Nanobody design against a Bclasvirinae minor tail protein

A tyrosine on a helix of the target, a Bclasvirinae minor tail protein, sat among three framework side chains of the starting nanobody. Every structure and binding outcome here was predicted by a model, not measured.

Target sequence: MTQPTTVQWGVRQEVPIIPEGEMPEQIPAPAPINYEGMTEEQVAEAEAQQAIDYAAWNAVMATWYQDVLALIAEHDEWWQYTVATFPDEATAREQLALTREANRDNAFVRSVDLVTAPVITWTVVE

Starting nanobody: DVQLVESGGGLVQPGGSLRLSCAYSGSFSSFNIVDWYRQAPGKERELVAGIKKEQFSEADSTNYADSVKGRFTISRDSAKNTVYLQMNSLKPEDTAVYYCNASPSIGRYKFEYWGQGTQVTVSS

Folding the sequences together gives this model.
Amino acid sequence: MTQPTTVQWGVRQEVPIIPEGEMPEQIPAPAPINYEGMTEEQVAEAEAQQAIDYAAWNAVMATWYQDVLALIAEHDEWWQYTVATFPDEATAREQLALTREANRDNAFVRSVDLVTAPVITWTVVE
Amino acid sequence: DVQLVESGGGLVQPGGSLRLSCAYSGSFSSFNIVDWYRQAPGKERELVAGIKKEQFSEADSTNYADSVKGRFTISRDSAKNTVYLQMNSLKPEDTAVYYCNASPSIGRYKFEYWGQGTQVTVSS
């Protein structure tokens, strides 16, 4: 019998690559407090206001995130495959399970598959 | 509707311990990257510790600022959607507001959310 296998094993993920300029513009997060010259009372007020500002920011970010999800859902052509390769089938299957679990709730990975590809070998030509 | 809520801050004597919690809720069922930052009056905000779920590993990766290595430990309880910062051997210079920063994504695009902050005071 010949050697058993000439394939490499991999885990493939489908991820979006959003073209430059197509990502919706994001409002910057509130800046860190500048404490210079503040009294203790001014510090307390600024920290209380920053808490309010971060809560408002999180709402804006959540809306923006949903807008991005809607956008990538309309552009199948932006979704690309990436592949990580592993030494053998058993290792690849273990990593497949781990990758599926890690991405169960990740909307930026829409498929995770076990894949194979031929191993490239070189033959000497005189 | 996304919420990050820090808790566990307070007043403690030097050498004492506190455990901070960052609890996550909202439209995501997990958070893949969580960082703790802190800022004290007169100082810039600095990264303290981070925990990140890796795509091809069972174990999270962690990192720490040099000033807290060996004293602080970050950990995750995925069942509770909570990340902890165990702070031991506290020093007056650890006094700051501590902020949780979290992202549901581990891909090339970051969607960062901030907690409200929790005060840690180490009295001399």

Numbering runs sequentially along each chain, not by an antibody scheme. The tyrosine was target Y54; residues not marked as the target's belong to the binder. Each round mutated the baseline, the best design so far.

Round 1 introduced P104R in CDR3, where proline had no steady target contact. Relative to the baseline, it strengthened the predicted association and was carried forward. The arginine rested against target N106, although Y99, R108 and Y109 each lost a contact. Either its reach or release from proline's rigid backbone may have helped.

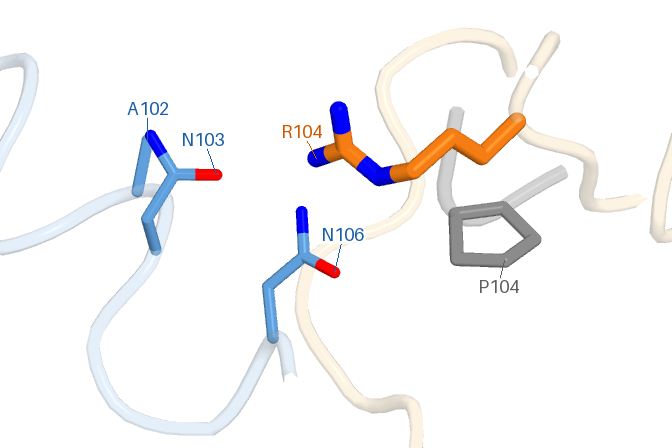
P104R near target A102, N103 and N106, with the old side chain overlaid in gray, the new one in orange and target residues in blue. These views use one predicted model apiece and draw its polar contacts as dashes; the discussion ignores those that don't recur across predictions.

Round 2 tried Y109I in CDR3, where tyrosine lay against target M23, Q26 and W64. With it, the modelled complex was far weaker. Isoleucine kept target M23 and W64 but lost Q26. Its branching next to the backbone may have suited this spot poorly.

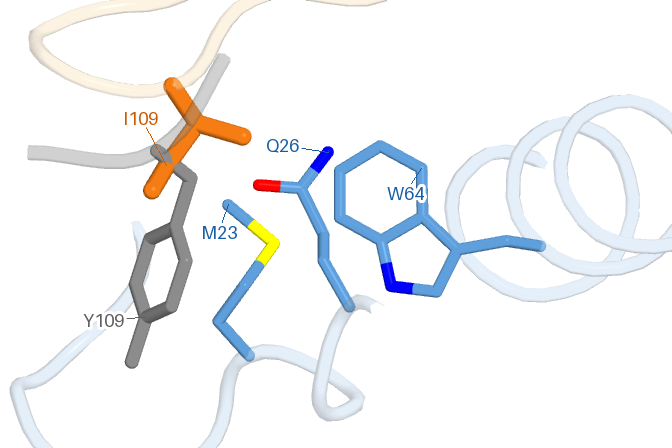
Y109I with target M23, Q26 and W64.

Round 3 combined S57D+Y113D. S57 in CDR2 had no steady contact, while Y113 in CDR3 covered target N58 and M61. The variant was dropped, with far worse predicted binding. It could not be placed confidently, so its contacts were unknown. Putting a charge where a ring had met methionine was plausibly costly, but neither mutation was tested alone.

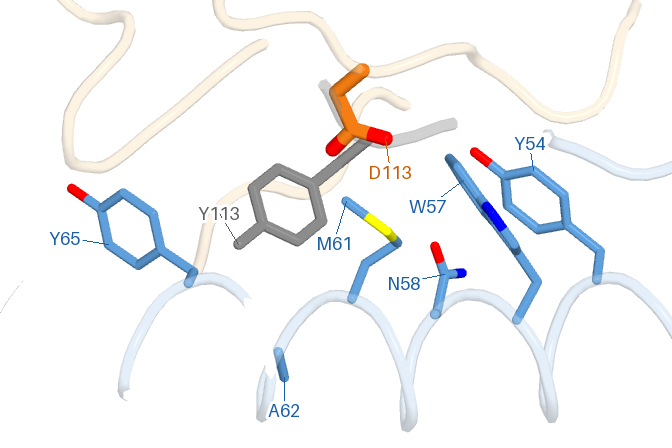
Y113D with target Y54, W57, N58, M61, A62 and Y65.

Round 4 paired S27V+R104S. S27 in CDR1 grazed target Q66, and R104 touched target N106. Following these mutations, predicted binding was essentially unaltered. Neither new residue held a steady contact, and F28 left target Y65. The arginine seemed dispensable here, unless the valine compensated.

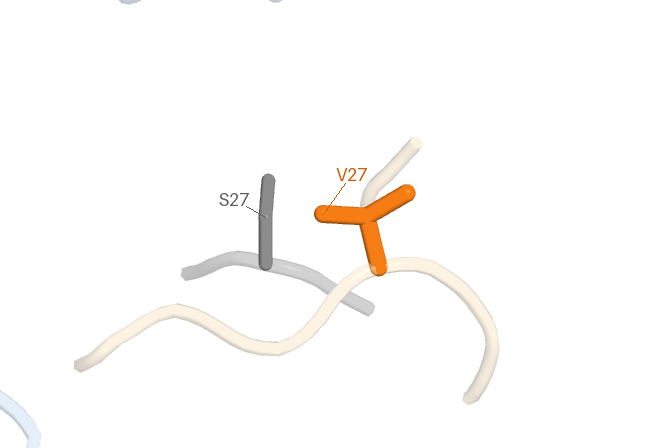
S27V, overlaid on the old binder, with no target residue close enough to draw.

Round 5 brought S29D+R108N. S29 in CDR1 hydrogen-bonded to target D105, and R108 in CDR3 brushed target E20. The pair strengthened the predicted association and joined the baseline. D29 sat against the like charge of target D105, and N108 had no steady partner. These contacts did not explain the gain, and neither mutation could be credited alone.

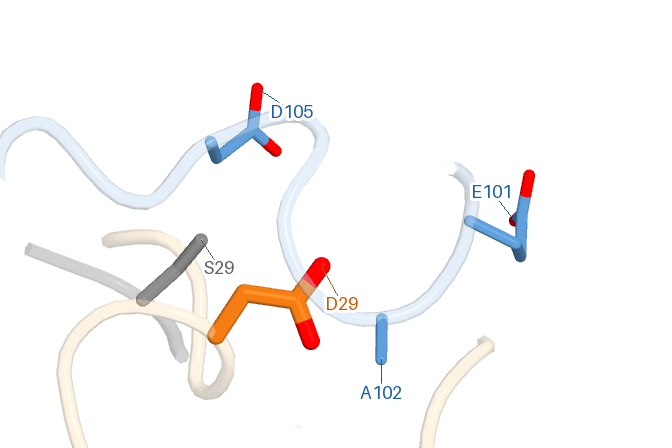
S29D with target E101, A102 and D105.

Round 6 tested S27N, at a serine that now touched and hydrogen-bonded to target D105. The modelled complex was about as tight as before. Asparagine only skimmed that aspartate, suggesting the bond was worth little.

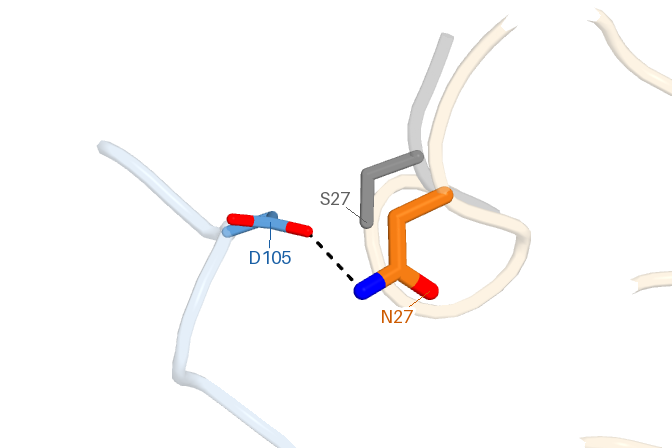
S27N with target D105.

Round 7 made K110V+Y113F in CDR3. The K110 backbone hydrogen-bonded to target Q26, and Y113 covered target N58, M61 and A62. The variant brought no predicted gain or loss. All those contacts survived, and R104 added a hydrogen bond to target N106. Neither the lysine's charge nor the tyrosine's hydroxyl appeared necessary.

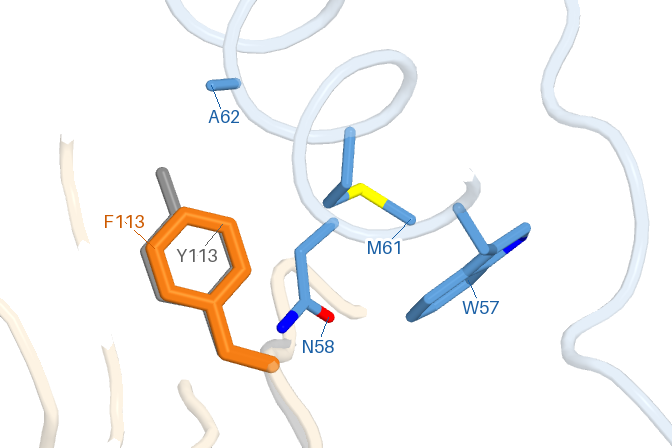
Y113F with target W57, N58, M61 and A62.

Round 8 combined D29A+F111L. D29 adjoined target D105, and F111 in CDR3 nestled against target M61, W64 and Y65. Predicted binding was largely unaltered. Alanine still touched target D105 without the repulsion, leucine kept all three partners, and framework Q116 gained target A51. A nonaromatic hydrophobe apparently sufficed at 111, though the mutations could have offset each other.

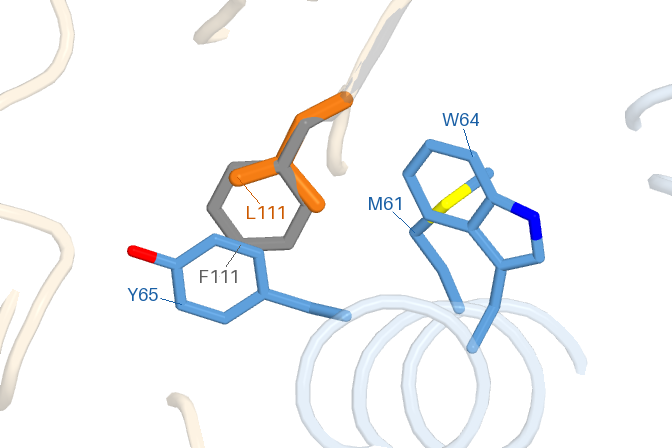
F111L with target M61, W64 and Y65.

Round 9 tried Y109L, replacing the tyrosine against target M23, Q26 and W64. It strengthened the predicted association and entered the baseline. The pose shifted, setting leucine among target P16, M23, V68 and F108. F28 gained target N106, D29 gained target A102, and R104 hydrogen-bonded to target N103; I106 left target W64 and Y65, and E58 left target L98. Leucine, smaller than tyrosine and branched farther out than isoleucine, probably fitted this hydrophobic cluster better.

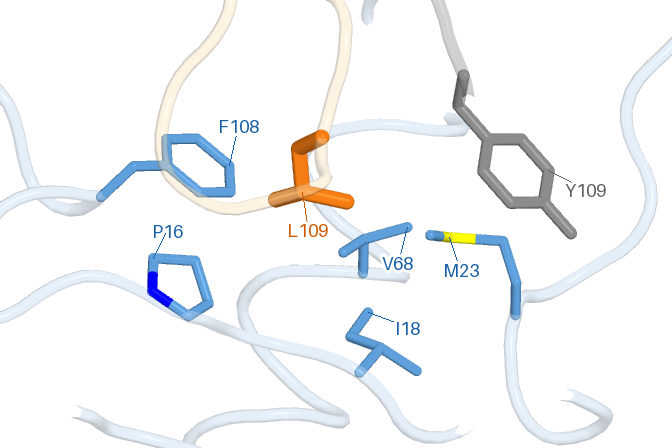
Y109L, overlaid on the old binder, with target P16, I18, M23, V68 and F108.

Round 10 introduced D29Y, where aspartate now touched target A102 near the like charge of target E101. The modelled complex was no different in strength. Tyrosine settled on target N106 while F28 lost it, perhaps an even trade.

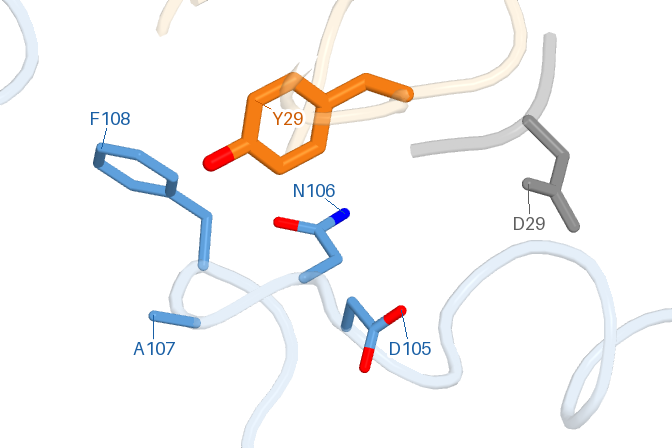
D29Y, overlaid on the old binder, with target D105, N106, A107 and F108.

Round 11 tested L109F, at the leucine among target P16, M23, V68 and F108. The variant was dropped, with worse predicted binding. Phenylalanine kept those partners and added target I18, and F111 and Y113 also gained contacts. However, N108 lost its backbone hydrogen bond with target P16, I106 left target V15, and F28 left target N106. The larger ring likely pushed neighbouring CDR3 residues off the target strand.

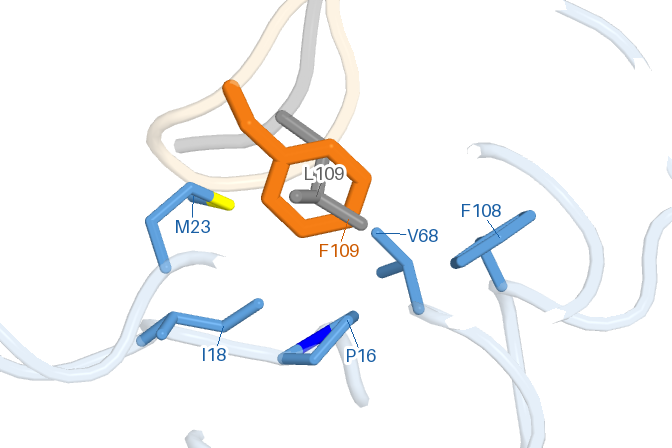
L109F with target P16, I18, M23, V68 and F108.

Round 12 made G107K in CDR3, where glycine lightly touched target V15, P16 and I17. Predicted binding was reduced. Lysine did no more than graze the same residues. E58, F111 and Y113 gained contacts, but F28, D29 and R104 lost theirs with target N106, A102 and N103, respectively. The loop may have needed glycine's small size or flexibility.

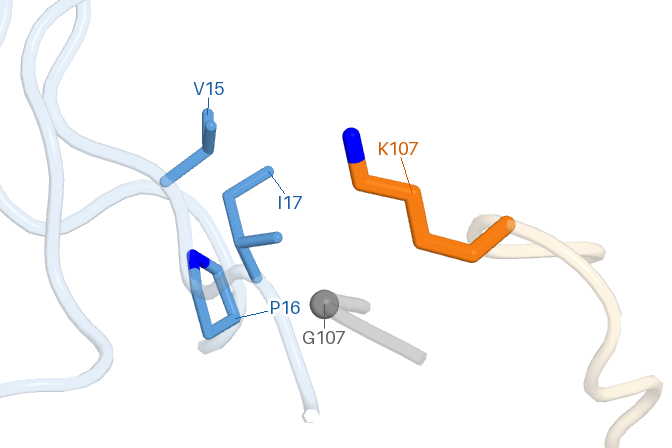
G107K, overlaid on the old binder, with target V15, P16 and I17.

Round 13 applied R104P to the arginine hydrogen-bonded to target N103. This weakened the predicted association. Proline made no steady contact and the pose shifted: F28 left target N106, D29 moved from target A102 to D105, and framework Q39 traded its hydrogen bond to the target I33 backbone for contact with target P32. Since serine had been tolerated in round 4, proline's stiffness may have mattered as much as the lost bond.

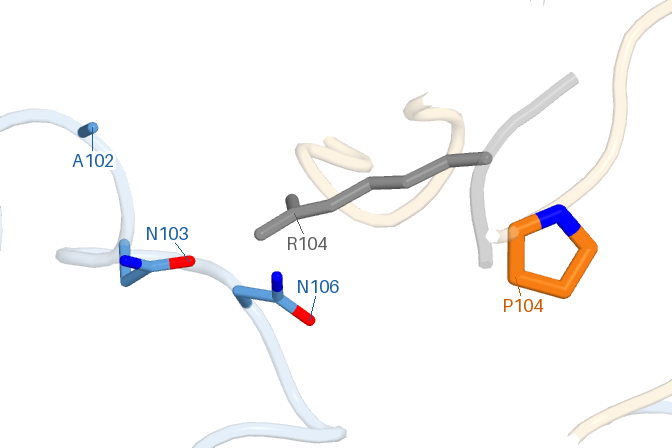
R104P with target A102, N103 and N106.

Round 14 tried S27Y, where serine skimmed target D105 and N106. The modelled complex was weaker. Tyrosine only brushed target D105, and D29 lost target A102. A ring may have disturbed CDR1 where smaller substitutes had not, though the contacts gave little evidence.

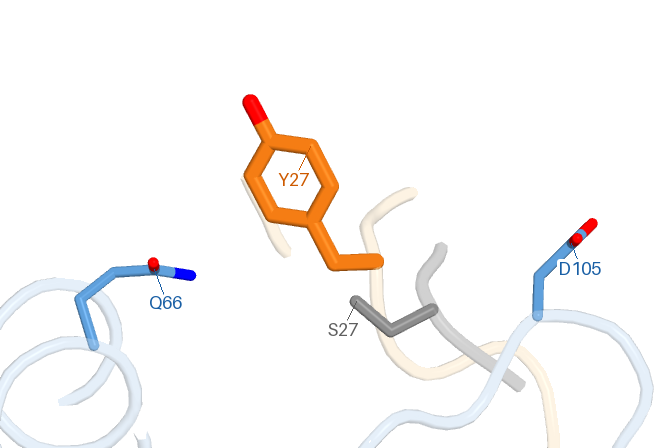
S27Y with target Q66 and D105.

Round 15 tested D29I, at the aspartate beside target E101 and A102. The variant showed no real predicted gain or loss. Isoleucine met target F108, and the K110 backbone bonded to target Y65. Position 29 seemed indifferent to charge.

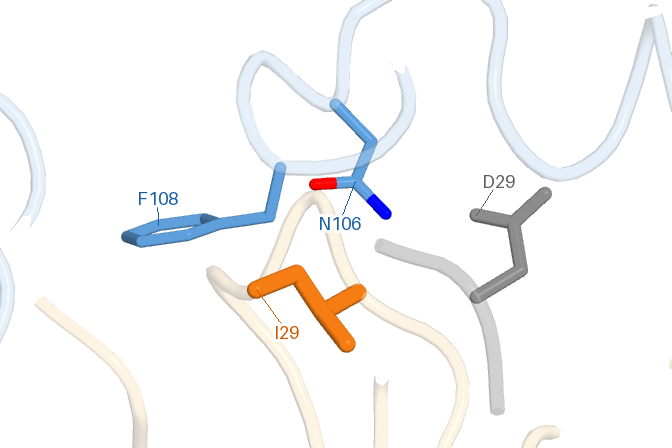
D29I, overlaid on the old binder, with target N106 and F108.

Round 16 introduced F28N in CDR1, where phenylalanine leaned on target N106. Predicted binding was about the same. Asparagine hydrogen-bonded to target D105 and D29 lost target A102, so a polar contact could apparently replace the ring's.

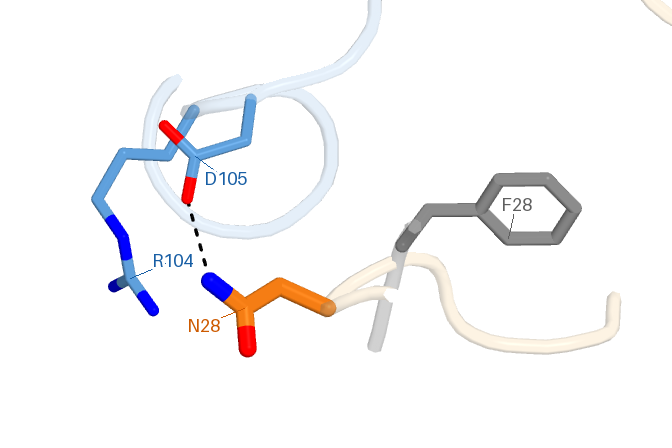
F28N, overlaid on the old binder, with target R104 and D105.

The best design came from round 9 and carried S29D+P104R+R108N+Y109L. Its interface was confidently modelled, and its predicted binding was far better than the start's.

Final nanobody: DVQLVESGGGLVQPGGSLRLSCAYSGSFDSFNIVDWYRQAPGKERELVAGIKKEQFSEADSTNYADSVKGRFTISRDSAKNTVYLQMNSLKPEDTAVYYCNASRSIGNLKFEYWGQGTQVTVSS

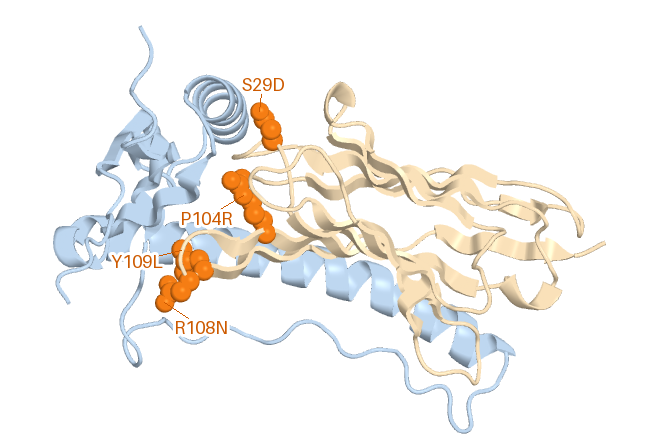
The final complex, with the target in pale blue, the binder in pale orange and side chains differing from the start as orange spheres.

For this target, the predictions favored a closely fitted CDR3, with leucine at 109 among target P16, M23, V68 and F108, and glycine at 107. Between them, N108 hydrogen-bonded to the backbone of target P16 and I18, while I106 covered target V15 and F108. Position 104 did better with arginine than with proline. In paired mutations, 111 accepted leucine and 113 phenylalanine, suggesting that both needed hydrophobic bulk against the target helix.

The other supports were never varied: F56 against target V11, A84, F86 and Q95; framework R45, Y99 and W114 around target Y54; and Q39 and P41 on target Y35. CDR1 tolerated varied chemistry at 29 and asparagine at 27 or 28. The predictions argued against isoleucine or aromatic rings at 109, lysine at 107, proline at 104, tyrosine at 27, and the S57D+Y113D pair.